Shaping a minibinder against an Hpt domain

A histidine on the face of a helix is the most distinctive residue of this site on the target, an Hpt domain-containing protein from Calditrichota. Alongside runs a stretch of leucines bordered by acidic side chains. Nothing here was measured: structures and outcomes alike were computed.

Target sequence: MHDTIIDQQELMERIGGDMELLEELLELFEEDYPELLASIQHAIEIQDGESLKRSAHTLKGAVGNFAALKAHALAFELEKKGEAGDFSDASTLLTQLESAIHEFKDALKALAPSV

Starting binder, 73 residues: SRVIRRLRELISEIERSGGNVSREAIERLEREFEELRAGAKSELEYDEYDEYWELVIELLKLIRQAKRKAEAQ

This is the structural model for those sequences.
């Protein structure tokens, strides 16, 4: 599992060094991710593999915009579990993903204090 | 998908203007972008997410540049 919170070089390349763009992207993510996490949680509760796969895939893409490698890897693990219909450890992975999202948001604030 | 096509059209509109977009047009672009984000939640195909995010980032860059030009005038 990736321990890197953010690949800073990849992030800066993606946003062209534009910290105000990063702030706008983070605002969009803040609006969207609670619903995605809730969808993942619900999919796990009702053991809906397709719903888990799709919701995790969406969140994986969203965190990928920030080069958030740890969160991306955890979302990818949940996506793979959804594809396989395998819910073992899914609640633990979701908890770890929620924590990893908090970590990368804090790291972004350290890079751009206005974020 | 409709979202992808429309994002490309909005980007093209700003590019054709050379970034010289009125404040009223910027507000319209922002409203359409919000509507497209909402639509994306149900309308994107599984394999469209990489392109979708590329277009979103590009459109945000262009809107920001257009806003700076409008404010400088």

At the start, the binder's second helix placed F33 against target L28 and paired R37 and K41 with target acids. Its third helix laid Y46 and Y49 on the histidine, target H57, and continued across the site with W53, I57, L60, K61 and R64. Each trial edited the working design, meaning the best binder so far, and was compared with it.

In trial 1, the R37L+Y46Q mutant was predicted to bind less avidly than the working design. Leucine at 37 still touched target L28 but could not keep arginine's salt bridges to E31 and D32. Glutamine at 46 gave up the tyrosine's contacts with target K53, R54, H57 and E79 for a backbone hydrogen bond with T58. Either loss could have been responsible.

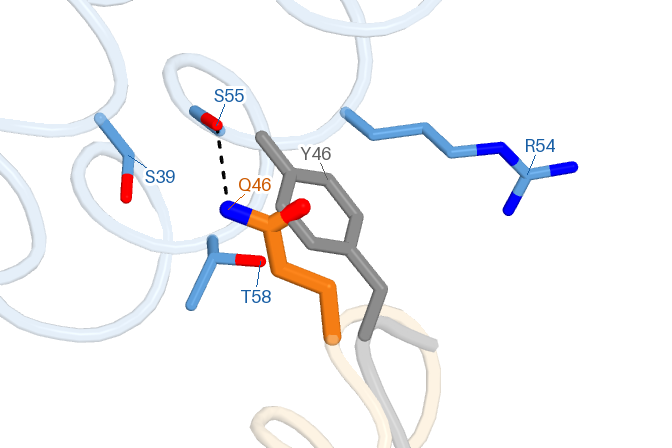
Y46Q near target S39, R54, S55 and T58, with the old binder laid onto the new pose, the old side chain gray, the new one orange and target residues blue. In every panel, a dashed line is a polar contact in that particular model; only those that persist from model to model count as bonds in the text.

Bearing Y46H in trial 2, the binder was expected to bind less strongly. The smaller ring still rested on target R54 and H57, but lost K53 and the hydrogen bonds with H57 and E79, suggesting that histidine covered this patch too sparsely.

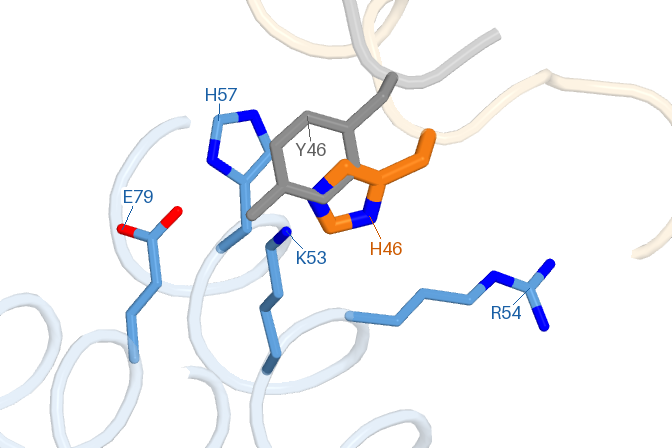
Y46H beside target K53, R54, H57 and E79.

For predicted binding, Y46H+W53V in trial 3 was about neutral. The binder adopted a different pose, with H46 only grazing target E31 and D32. Valine at 53 met target L25 and N65, where tryptophan had met A62 and N65. Given the rearrangement, this said little about either edit in the original pose, and neither was kept.

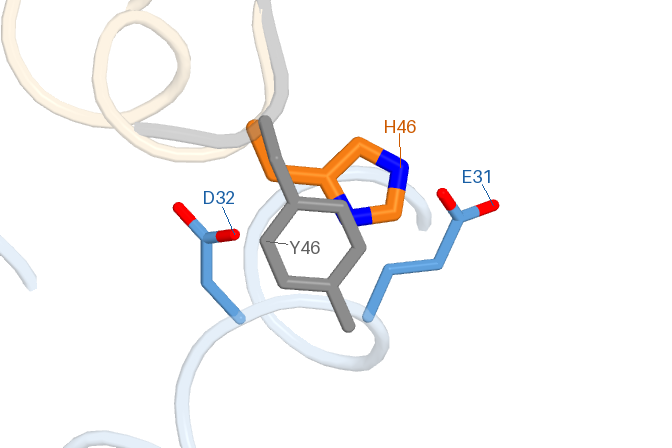
Y46H near target E31 and D32, with the old binder laid onto the new pose.

The F33L mutant of trial 4 was predicted to bind much as the working design did. Leucine lost the phenylalanine's steady contact with target L28, which appeared dispensable in this setting. F33 stayed.

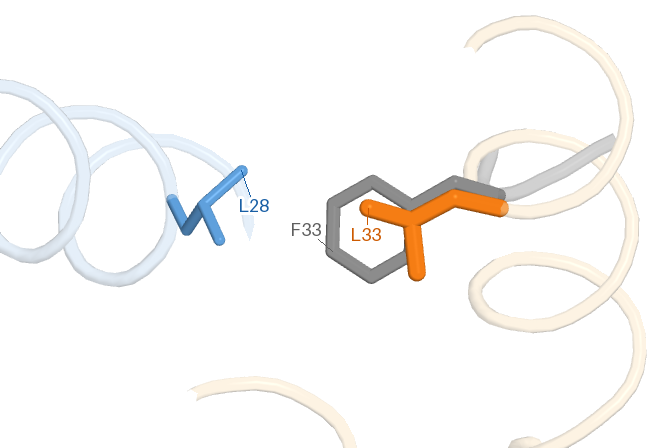
F33L beside target L28.

With K41E+L60F in trial 5, the binder was modelled as binding less strongly. Reversing the charge at 41 replaced salt bridges to target D32 and E35 with a hydrogen bond to S55. Phenylalanine at 60 added target E24 and L28 to the leucine's partners, L21 and L25, while binder I57 lost L25. Placing an acid near acids may have outweighed the broader packing, although the edits were not separated.

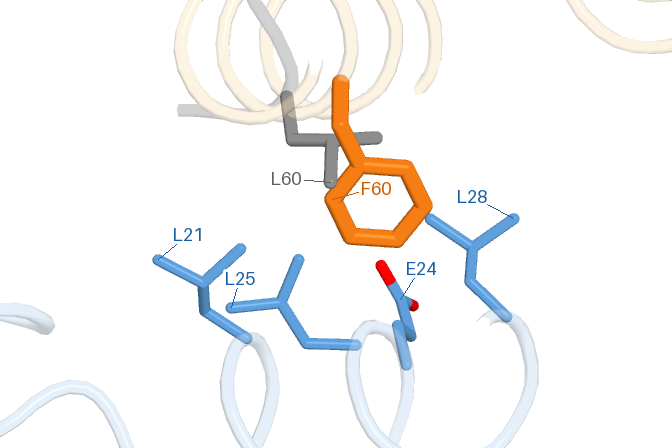
L60F among target L21, E24, L25 and L28.

In trial 6, Y46W was beneficial for predicted binding and entered the working design. Tryptophan lay against target R54 alone, giving up the tyrosine's other contacts, and binder R37 and K41 lost their salt bridges to target D32. However, binder W53 gained target L28 and F29, and binder L60 reached target E24. The larger ring may have helped by reseating the helix against hydrophobic surface.

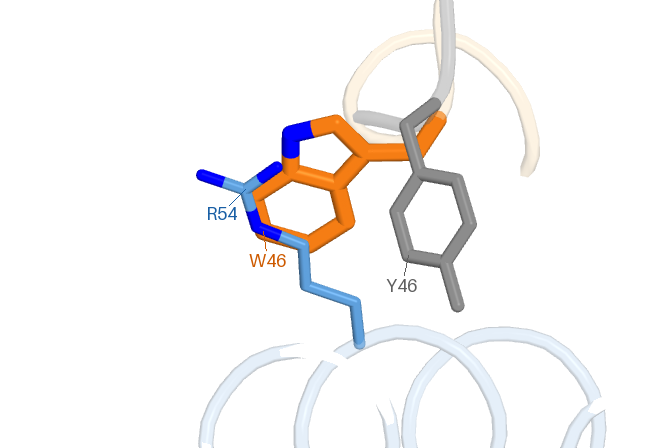
Y46W beside target R54, with the old binder laid onto the new pose.

The R37W+R64H mutant of trial 7 was expected to bind more avidly, and both edits were carried forward. Tryptophan at 37 kept target L28, leaned on D32 and replaced the salt bridge to E31 with a hydrogen bond. Histidine at 64 stayed against target E20 and L21, trading salt bridges to D18 and E20 for a hydrogen bond to E24. Rings that both pack and donate hydrogen bonds plausibly suit this mixture of leucines and acids, but neither edit could be credited alone.

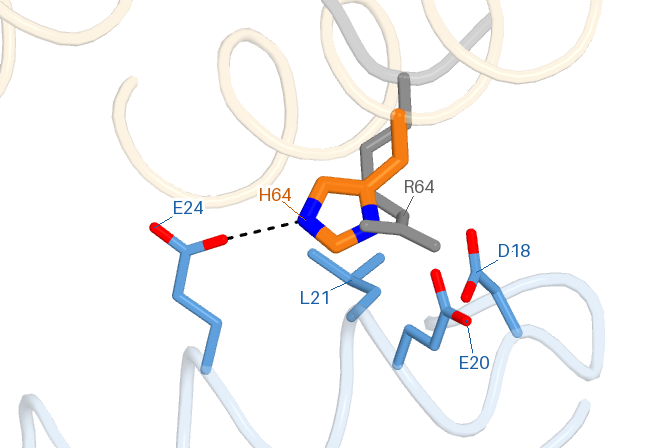
R64H among target D18, E20, L21 and E24.

Bearing F33L in trial 8, the binder was predicted to bind less strongly, so F33 remained. Contact with target L28 again disappeared, and this time binder L60 shifted from target E24 to L21 and L25. An edit that had been neutral now carried a cost, perhaps because F33 and the new W37 worked together around the same target leucine.

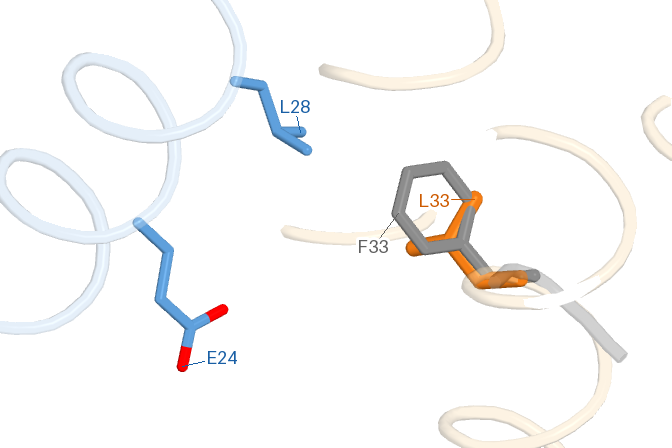
F33L near target E24 and L28.

For modelled binding, Y49A+V56Y in trial 9 was very harmful. Binder Y49 had rested on target T58, while V56 had only brushed target L28. The mutant could not be placed reliably, so no new contacts explained the result. Removing one ring or crowding the interface with another were both possible causes.

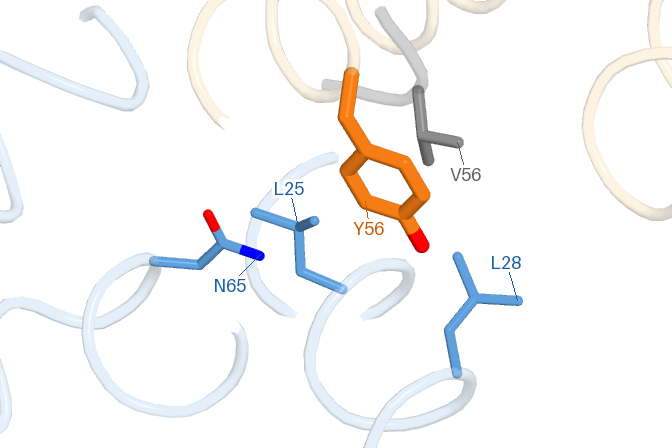
V56Y near target L25, L28 and N65.

The D50E+K61R mutant of trial 10 was predicted to bind more avidly and became the working design. The longer acid at 50 exchanged a hydrogen bond to target H57 for contact with G61 and a backbone hydrogen bond with N65. Arginine at 61 kept target L21 but lost lysine's bond to the R14 backbone. Binder W53 also gained packing and a hydrogen bond with target D32, and binder W46 a backbone hydrogen bond with target T58. Together the edits seemed to settle the middle of the third helix into the site.

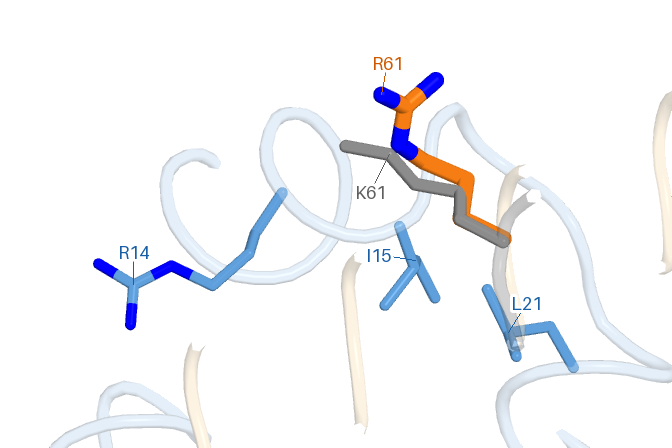
K61R beside target R14, I15 and L21.

With W53M in trial 11, the binder was expected to bind far less strongly. Tryptophan had spanned target L28, F29, D32, A62, N65 and F66 and hydrogen-bonded to D32, whereas methionine scarcely reached N65. Binder E50 lost its contacts too. A flexible hydrophobic chain apparently could not replace the broad indole as an anchor.

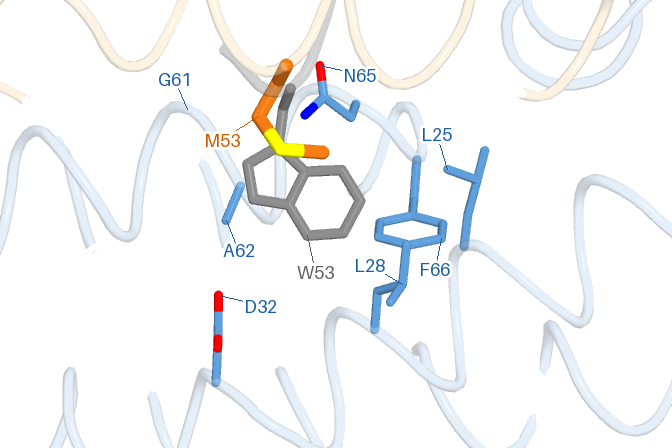
W53M among target L25, L28, D32, G61, A62, N65 and F66.

In trial 12, E50R was essentially inconsequential for predicted binding and was not adopted. Arginine reproduced the glutamate's contact with target G61 and its backbone hydrogen bond with N65, suggesting that charge mattered little here.

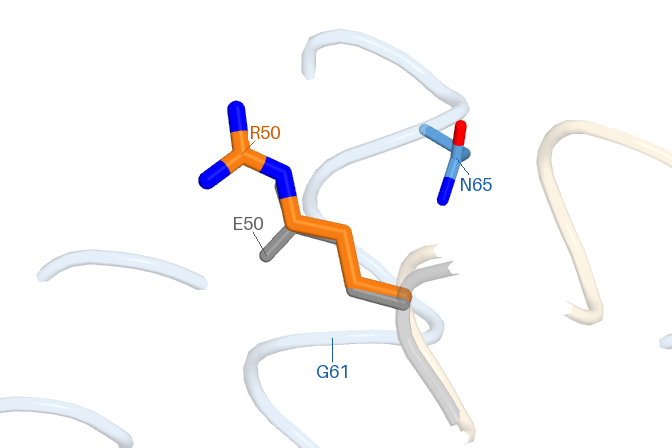
E50R beside target G61 and N65.

The W46S+Y49H mutant of trial 13 was computed to bind far less avidly. Serine merely skimmed target R54, where tryptophan had engaged R54, H57 and T58. Histidine at 49 kept target T58 but lost the tyrosine's reach to D32, L36 and A62, including the hydrogen bond to D32. Binder E50 also disengaged, so shrinking both aromatics probably loosened this end of the helix.

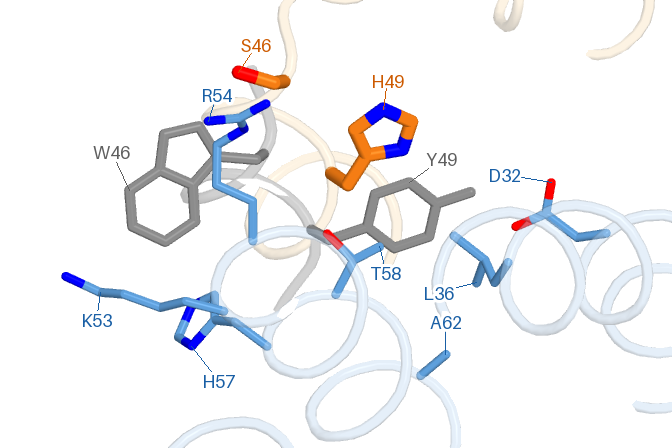
Y49H and W46S among target D32, L36, K53, R54, H57, T58 and A62.

Bearing K41R+D47E in trial 14, the binder was predicted to bind less strongly. Arginine moved the salt bridge from target E35 to D32 and touched L36, while position 47 went from a faint touch on target H57 to no stable contact. Binder W46 lost its backbone bond with target T58. Lysine's pairing may have fitted better, but the cost could not be assigned to one edit.

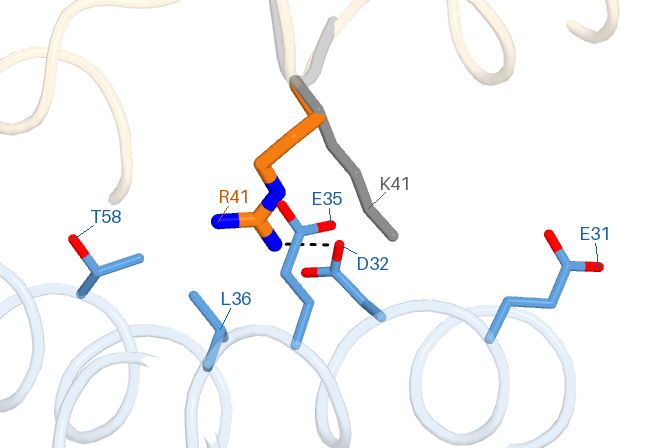
K41R near target E31, D32, E35, L36 and T58.

For expected binding, W46Y in trial 15 was very harmful. The restored tyrosine lay on target K53, R54 and H57 but lacked the backbone bond with T58. Binder E50 lost target G61 and N65, and binder W53 its hydrogen bond to target D32. As in trial 6, tryptophan's value seemed to lie in how it positioned the rest of the helix.

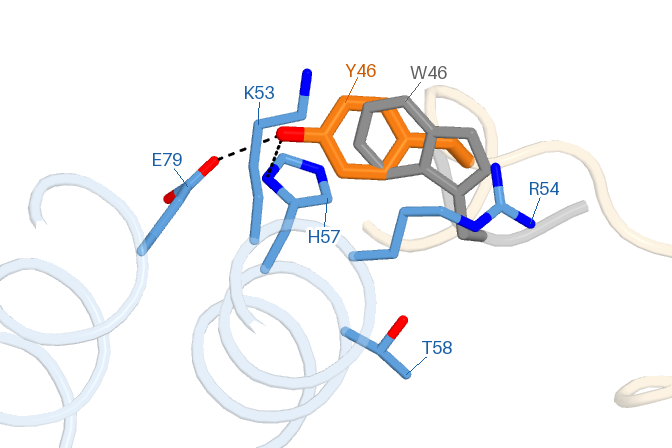
W46Y beside target K53, R54, H57, T58 and E79.

The L44V mutant of trial 16 was predicted to bind more avidly and was kept. Neither side chain at this binder loop position held a steady contact with the target. Binder R68 gained a salt bridge to target E20, while binder W46 lost its backbone bond with target T58. Local contacts did not explain the gain, which may have been indirect.

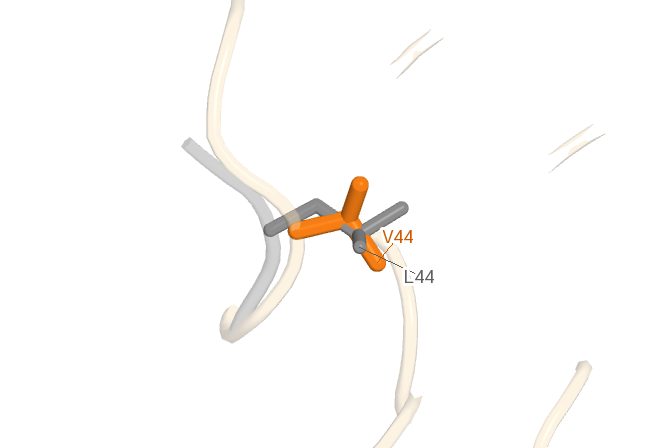
L44V, with no target residue close enough to be drawn.

The best design overall thus carried R37W+L44V+Y46W+D50E+K61R+R64H. It was predicted to bind far better than the starting binder, and its interface was modelled with confidence.

Final binder: SRVIRRLRELISEIERSGGNVSREAIERLEREFEELWAGAKSEVEWDEYEEYWELVIELLRLIHQAKRKAEAQ

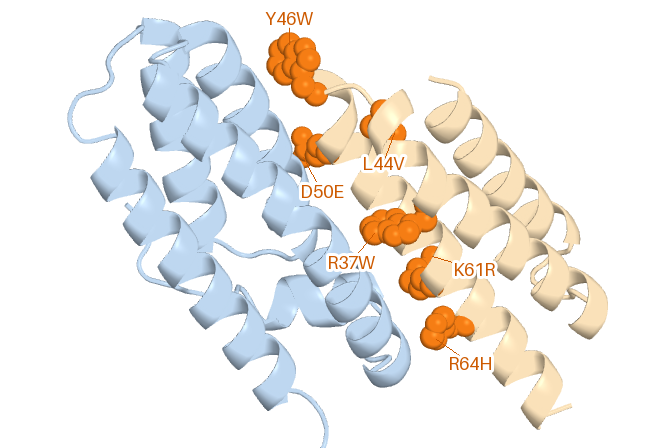
The whole final complex, with the target pale blue, the binder pale orange and side chains that differ from the start as orange spheres.

Against this target, the predictions favored large aromatics along the binder's third helix: W46 on target R54 and H57, W53 between target L28, F29, A62 and F66, and Y49 on target T58 and A62. Single edits supported both tryptophans, whereas Y49 was changed only in pairs. Along the target's leucines and acids, they favored binder F33 and, as a pair, the hydrogen-bonding rings W37 and H64, with binder K41 and R68 supplying salt bridges at the edges. Binder position 50 accepted a long side chain of either charge, and valine was preferred to leucine at loop position 44. The predictions argued against shrinking the aromatic anchors and, less certainly, against an acid at binder position 41 or added bulk at 56.